Target, a Fis family transcriptional regulator from Lachnospiraceae: MKGKHRVIVSTKRLKYDFEIRRNITIIQGDSATGKTTLVDMIREAVNNPSGASVDLVCDKKCFVLDGTLWKEQLAAVSDSIVFIDEGNEFIKTIEFSKFIQNTDNYYVIVTRESLPALPYSVEEIYGIKTSGKYGRLEQKFNEFYRI

Starting minibinder: SPAATFERNIRLLERDGRDADARRLRRALREFQRTGELTDEVAEVFKEGYDLSWEARDRARRRQ

In silico complex, binder last:
């Protein structure tokens, strides 16, 4: 139960307030709000920390991982929450899976695809639900739905 | 940093004359710094502080 980390990211129109509970979290779909994504909000806050358009508060550093130099980027990142949006083909590789298993980071991966090379729990697969200006993560599977 | 985000919003509220709101947000910042934890109480004060600081910014812009 160590390793629960609350993330609050806010814009004028949408706020997320959620917890990261294990080292790998899968977020499926953002179909209801397809114009604005959680990862885009995190990226804006991290890249423009002096701006007031997106606020991010968390007890861990947050990092957005993109592109072909992912291994070099991760080499400088520790004890952090690493967000990865869909469209990054490296998340499908055995090389990536082996690499992240030897790190002390938490990974939040947005994808609609199955990622069989990664050792995640089905309990850590979430959908996004929005109500008004609030977004939250909802588990897709839990003990109440195991039949 | 989280402290910098809180402090920016606190200054916006103070500049707008919303001293009570600024003090509430500063107390939440001190509690977060003391415990290292985003409790429900701190999280709600922070989210309210964002909205109020945004309103303060809107008022300042309209005066120009």
């Amino acid at each position: 139960m160590k390793g629960k980390h609350r993330v609050i990211v806010s814009t004028k129109r949408l706020k997320y307030d959620f917890e990261i509970r294990r080292n790998i979290t899968i977020i499926q779909g953002d179909s209801a709000t397809g114009k604005t994504t959680l990862v885009d909000m995190i990226r804006e806050a991290v890249n423009n920390p002096s701006g007031a358009s997106v606020d991010l508060v968390c007890d861990k550093k947050c990092f957005v991982l993109d592109g072909t130099l992912w291994k070099e980027q991760l080499a400088a990142v520790s004890d952090s929450i690493v967000f990865i949006d869909e469209g990054n083909e490296f998340i499908k590789t055995i090389e990536f899976s082996k690499f992240i298993q030897n790190t002390d980071n938490y990974y939040v991966i947005v994808t609609r695809e199955s990622l069989p090379a990664l050792p995640y729990s089905v309990e850590e697969i979430y959908g996004i639900k929005t109500s008004g200006k609030y977004g939250r993560l909802e588990q897709k599977f839990n003990e109440f739905y195991r039949i | 940093s989280p402290a910098a985000t809180f402090e920016r919003n606190i200054r916006l509220l103070e500049r707008d004359g919303r001293d009570a709101d600024a003090r509430r947000l500063r107390r939440a910042l001190r509690e977060f710094q003391r415990t290292g934890e985003l409790t429900d109480e701190v999280a709600e004060v922070f989210k309210e502080g964002y909205d109020l600081s945004w309103e303060a910014r809107d008022r300042a812009r309209r005066r120009q």

All structures and binding effects here are computed, not measured, and may be mistaken.

## Round 1

The binder receives methionine in place of Leu38 and glutamate in place of Asp40. Leu38, in a loop, rests against target Arg6, Ile8 and Val57, while Asp40, in helix 3, forms a salt bridge with that arginine. The pair is predicted to destabilize the complex severely, and the starting design remains the parent. No reliable pose emerges to implicate either substitution.

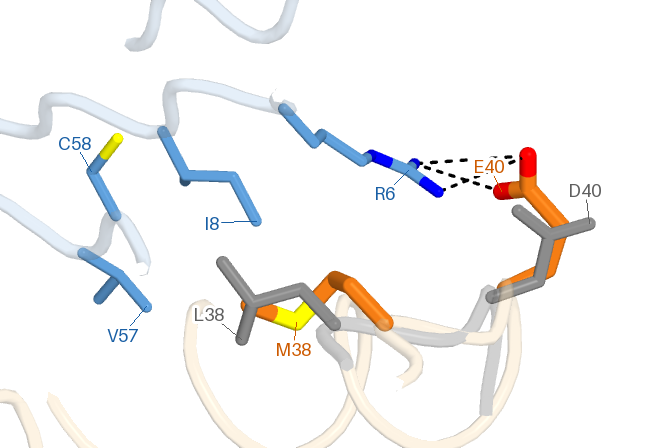
Methionine at 38 and glutamate at 40 near target Arg6, Ile8 and Val57, with old side chains gray, new ones orange and target residues blue. Each close-up shows one of several predicted models, with close polar atoms joined by dashes; the text counts only contacts that most of the models share.

## Round 2

Helix 1 takes valine in place of Thr5 and leucine in place of Phe6, which touch target Asp55 and Val57, respectively. The modelled interaction gets stronger, and this variant becomes the parent. Val5 still meets target Asp55, but Leu6 makes no lasting contact, so the contacts do not explain the gain.

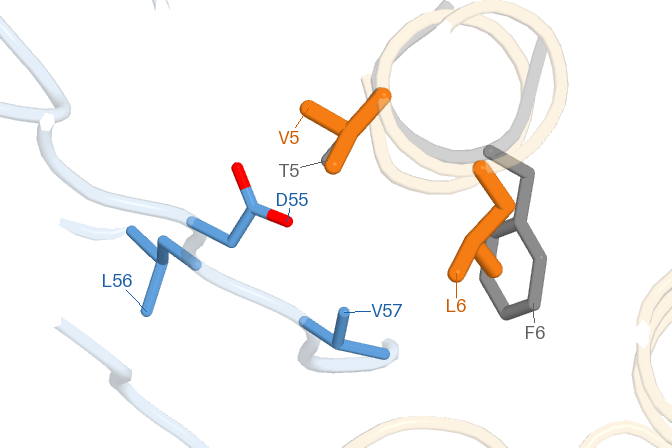
Valine at 5 and leucine at 6, with target Asp55 and Val57.

## Round 3

Helix 3 receives alanine in place of Val45, which lacks stable target contacts, and asparagine in place of Tyr50. The tyrosine lies against target Ser10, Thr11 and Asp55 and hydrogen-bonds to the backbone of Lys12 and Ser53. The predicted effect is positive, and both substitutions are kept. Asn50 hydrogen-bonds to target Lys15 and Asp55, while Ala45 stays uninvolved. A compact amide that both donates and accepts hydrogen bonds may suit this polar patch, though alanine's preference for helices could also contribute.

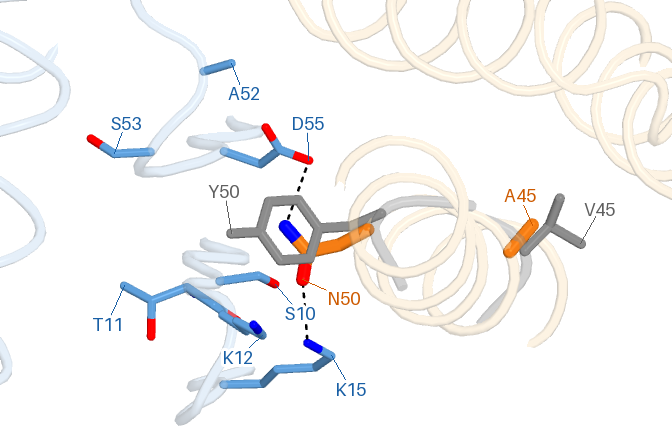
Asparagine at 50 and alanine at 45, with target Ser10, Lys15 and Asp55.

## Round 4

This round puts leucine in place of Lys47 and glutamine in place of Asn50. Lys47, in helix 3, lies along target Ile8 and Lys15 and pairs with Asp17; Asn50 engages target Ser10, Lys15 and Asp55. By the model, the variant is much less likely to bind, and it is dropped. Leu47 reaches only target Ile8, and Gln50 bonds to Ser10 and Lys15 but not Asp55. Losing these links to the target's aspartates is a plausible cause.

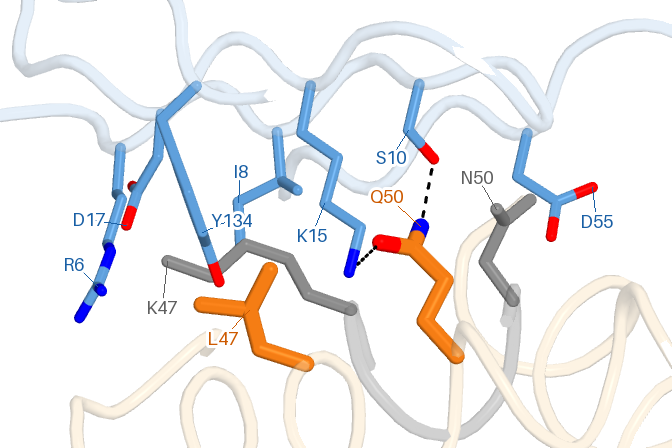
Leucine at 47 and glutamine at 50, with target Ile8, Lys15, Asp17 and Asp55.

## Round 5

The substitutions are phenylalanine in place of Leu38, which contacts target Arg6 and Val57, and asparagine in place of Arg57, which hydrogen-bonds from helix 3 to the backbone of target Ala52. They are predicted to diminish binding greatly, so the parent stands. The binder relocates, with Phe38 on target Glu72 and Asn57 on target Pro49. The ring may not fit leucine's site, or asparagine may lack arginine's reach.

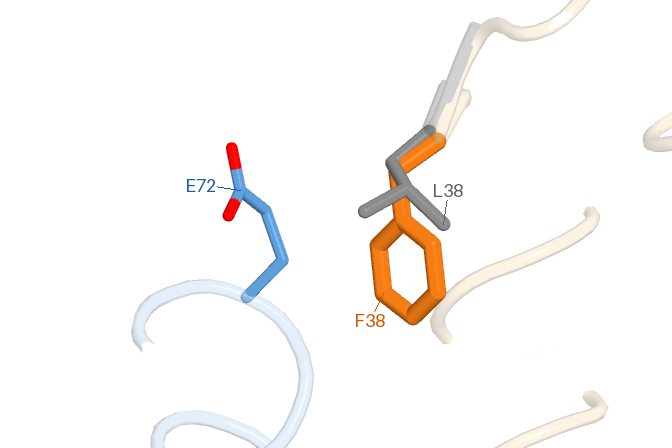
Phenylalanine at 38 beside target Glu72, with the parent laid onto the new pose.

## Round 6

Helix 1 gets phenylalanine in place of Leu6 and tyrosine in place of Leu12; neither leucine touches the target consistently. The change is predicted to stabilize the complex and is carried forward. Phe6 again meets target Val57, Tyr12 grazes target Ala52, and the backbone of binder Leu38 switches its hydrogen bond from target Arg6 to Asp59. Restored hydrophobic packing may help, but round 2 improved while removing Phe6, so the ring cannot simply take the credit.

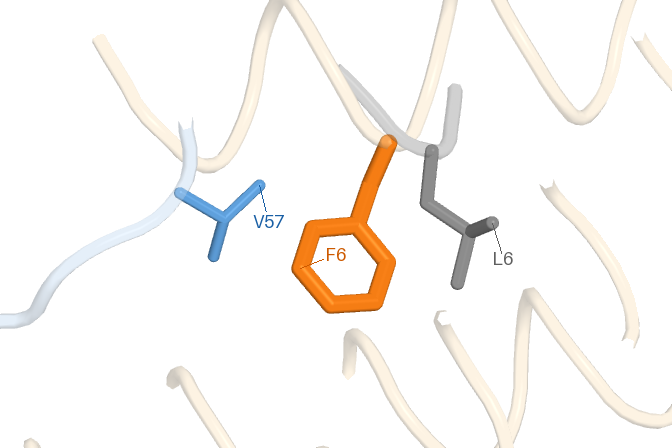
Phenylalanine at 6, with target Val57.

## Round 7

Helix 3 carries glutamate in place of Ala43, which sits against target Arg6, and alanine in place of Asp51, which forms salt bridges with target Lys15 and Lys133 and hydrogen-bonds to Tyr134. The predicted effect is strongly negative, and neither is kept. The binder cannot be placed reliably. Alanine cannot pair with the lysines, a likely cost, and glutamate may crowd position 43.

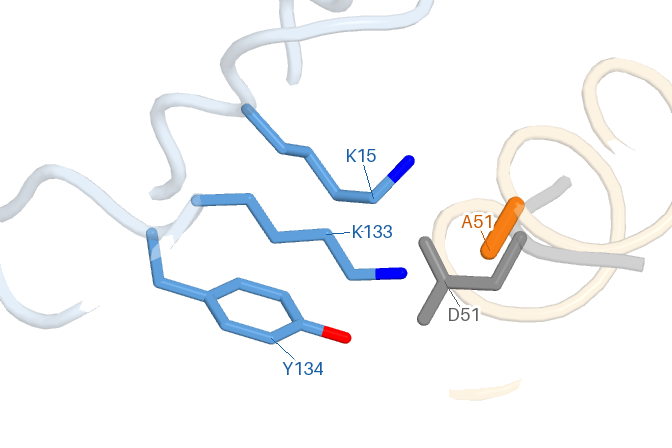
Alanine at 51, laid onto the parent's pose, with target Lys15, Lys133 and Tyr134.

## Round 8

The variant has phenylalanine in place of Tyr12, which skims target Ala52, and leucine in place of Phe46, which covers target Ile8 and Val57 from helix 3. The modelled interaction is about as strong, and the parent is retained. Phe12 settles against target Ala52 and Leu46 keeps the same partners, suggesting that position 46 need not be aromatic.

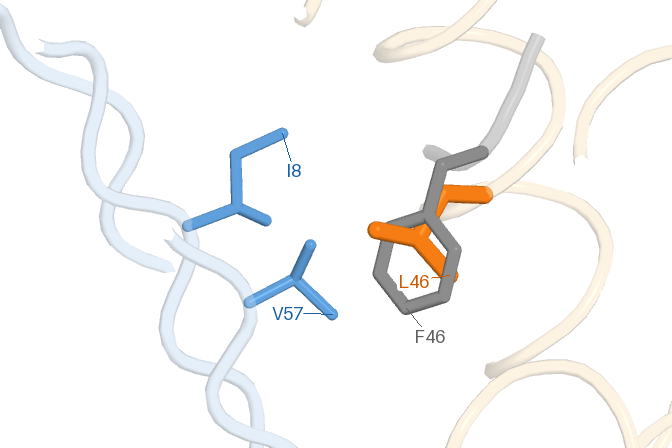
Leucine at 46, with target Ile8 and Val57.

## Round 9

Helix 3 takes tryptophan in place of Lys47, the partner of target Asp17, and serine in place of Trp54. Trp54 spreads over target Ser10, Thr11, Lys12, Ser53 and Asp55, hydrogen-bonding to Ser10 and the Thr11 backbone. The modelled interaction gets far weaker, and the variant is discarded. Trp47 retains lysine's packing partners and hydrogen-bonds to target Asp17, whereas Ser54 only brushes target Lys12. Loss of the broad indole surface at 54 seems the likelier cause.

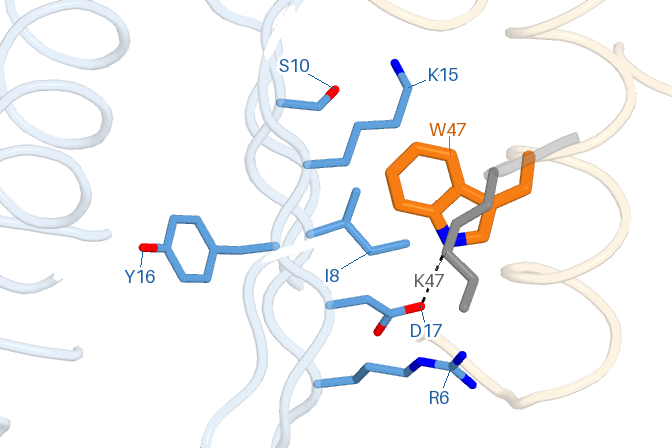
Tryptophan at 47, with target Ile8, Ser10, Lys15 and Asp17.

## Round 10

This round sets arginine in place of Leu38, which nestles among target Arg6, Ile8 and Val57, and glutamate in place of Lys47, which pairs with target Asp17. The model makes binding far less likely, leaving the parent unchanged. No dependable pose results. Repulsion could act at either site, since the parent's pose would put Arg38 near target Arg6 and Glu47 near target Asp17.

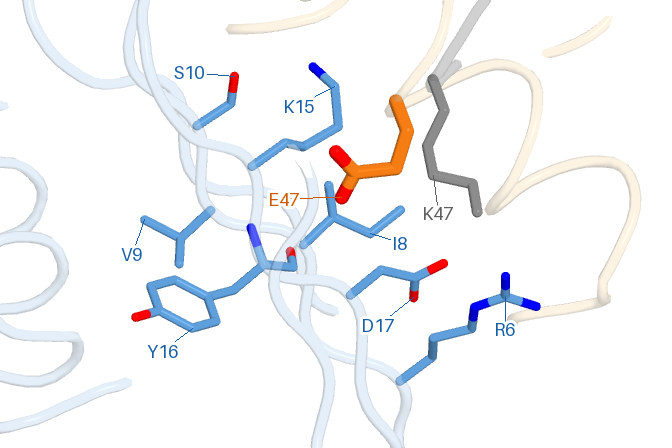
Glutamate at 47, laid onto the parent's pose, with target Ile8, Lys15 and Asp17.

## Round 11

The binder receives asparagine in place of Arg8 and glutamine in place of Trp54. From helix 1, Arg8 bonds to the backbone of target Gly51, touches Ala52 and pairs with Asp55; Trp54 spans the patch around target Ser10 and Ser53. The substitutions are predicted to destabilize the complex greatly and are dropped. The pose is uncertain, but these smaller side chains probably cannot cover the same ground.

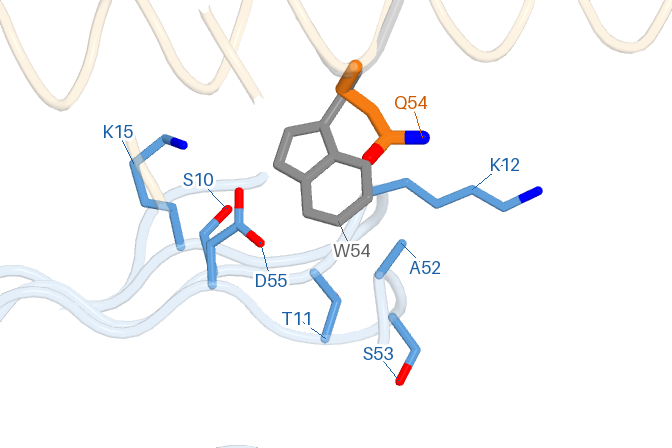
Glutamine at 54, laid onto the parent's pose, with target Ser10, Thr11, Lys12 and Ser53.

## Round 12

The changes are proline in place of Gly36, a loop residue grazing target Asp59, and aspartate in place of Glu44, a helix 3 residue paired with target Arg6 but near the like-charged Asp17. The predicted effect is roughly neutral, and neither is adopted. Asp44 keeps the salt bridge and avoids target Asp17, a relief perhaps offset by binder Leu38 losing its backbone bond to target Asp59.

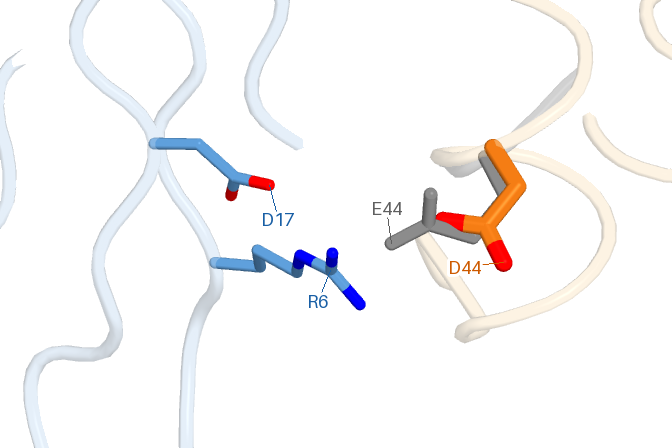
Aspartate at 44, with target Arg6 and Asp17.

## Round 13

This variant has histidine in place of Phe32, which leans from helix 2 on target Asp59, and serine in place of Asp40, which pairs with target Arg6 close to Glu19. Predicted binding hardly changes, so the parent stays. His32 and Ser40 hydrogen-bond to target Asp59 and Arg6, respectively, apparently standing in for the former contacts.

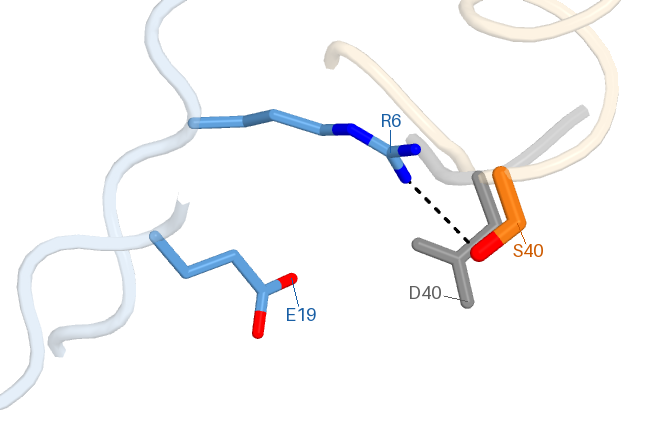
Serine at 40, with target Arg6 and Glu19.

## Round 14

Glutamine appears in place of both Gly36, at the fringe of target Asp59, and Glu44, a partner of target Arg6. The complex is predicted to be about equally stable, and the parent is kept. Gln36 remains peripheral and Gln44 holds no persistent contact, suggesting that this salt bridge is dispensable.

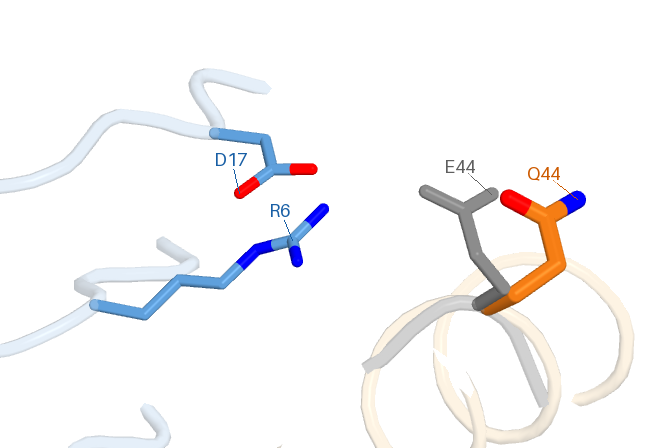
Glutamine at 44, with target Arg6 and Asp17.

## Round 15

Helix 3 gets glutamate in place of Asp40, which pairs with target Arg6, and isoleucine in place of Asn50, which hydrogen-bonds to target Ser10, Lys15 and Asp55. The pair is predicted to diminish binding sharply and is set aside. Glu40 preserves the salt bridge, while Ile50 merely rests on target Asp55. The lost hydrogen bonds probably matter, although Glu40 also features in round 1's decline.

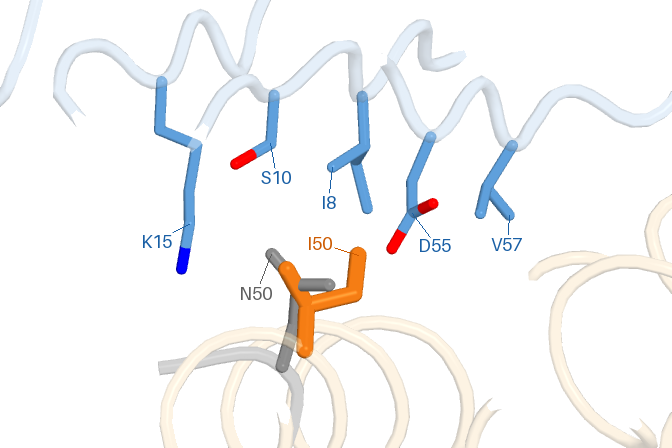
Isoleucine at 50, with target Ser10, Lys15 and Asp55.

## Round 16

The binder takes methionine in place of Arg8 and histidine in place of Arg57. Both arginines pair with target Asp55 and bond to the nearby loop's backbone. The modelled interaction gets much weaker, and the parent stands. The binder shifts, with Met8 on target Val122 and Phe141 and His57 on target Lys140, suggesting that at least one arginine anchors the original pose.

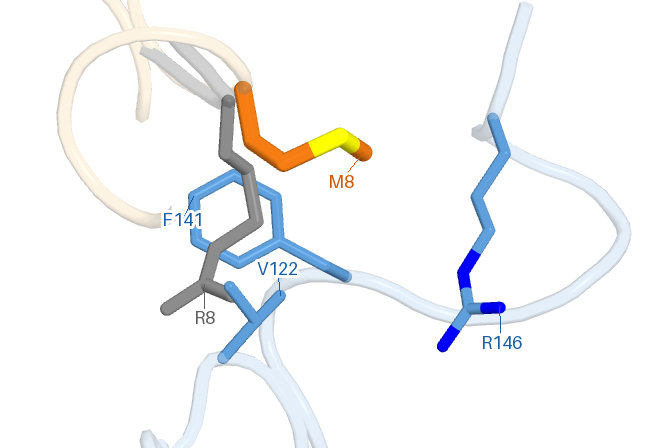
Methionine at 8 near target Val122 and Phe141, with the parent laid onto the new pose.

## Round 17

The substitutions are isoleucine in place of Val5, which touches target Asp55 and Val57, and tyrosine in place of Lys47, which contacts target Ile8, Lys15 and Asp17. By the model, binding is about as likely as before, and neither is retained. Ile5 keeps valine's contacts. Tyr47 loses the salt bridge but preserves the packing, reaches target Tyr134 and removes a positive charge near target Arg6, which may compensate.

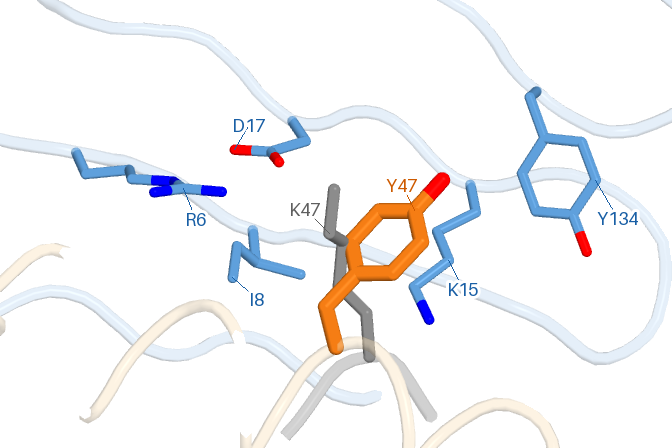
Tyrosine at 47, with target Ile8, Lys15, Asp17 and Tyr134.

## The resulting design

The best design comes from round 6 and is predicted to bind far better than the start. It has valine in place of Thr5, tyrosine in place of Leu12, alanine in place of Val45 and asparagine in place of Tyr50.

Final sequence: SPAAVFERNIRYLERDGRDADARRLRRALREFQRTGELTDEVAEAFKEGNDLSWEARDRARRRQ

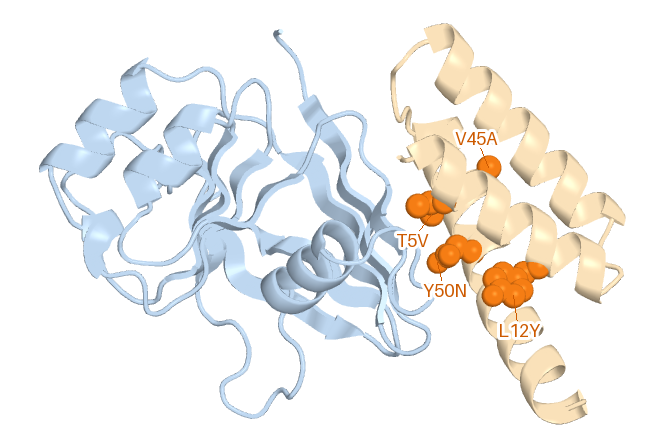
The final complex, with the target pale blue, the binder pale orange and side chains that differ from the start as orange spheres.

Because substitutions come in pairs, preferences at single positions are inferences. The predictions favor a binder that surrounds target Asp55 and the neighboring loops with arginines at 8 and 57, a short hydrogen-bonding amide at 50 and tryptophan at 54. They also favor aspartate at 51, facing target Lys15 and Lys133. Target Ile8 and Val57 suit hydrophobic cover from leucine at 38 and phenylalanine or leucine at 46, while position 47 accepts lysine or tyrosine.

Binder positions 32, 36 and 44 appear more tolerant, and 40 accepts serine. The predictions argue against shrinking Trp54, removing the charges at 8, 51 or 57, and introducing glutamine or isoleucine at 50, glutamate at 40, 43 or 47, or longer or bulkier side chains at 38.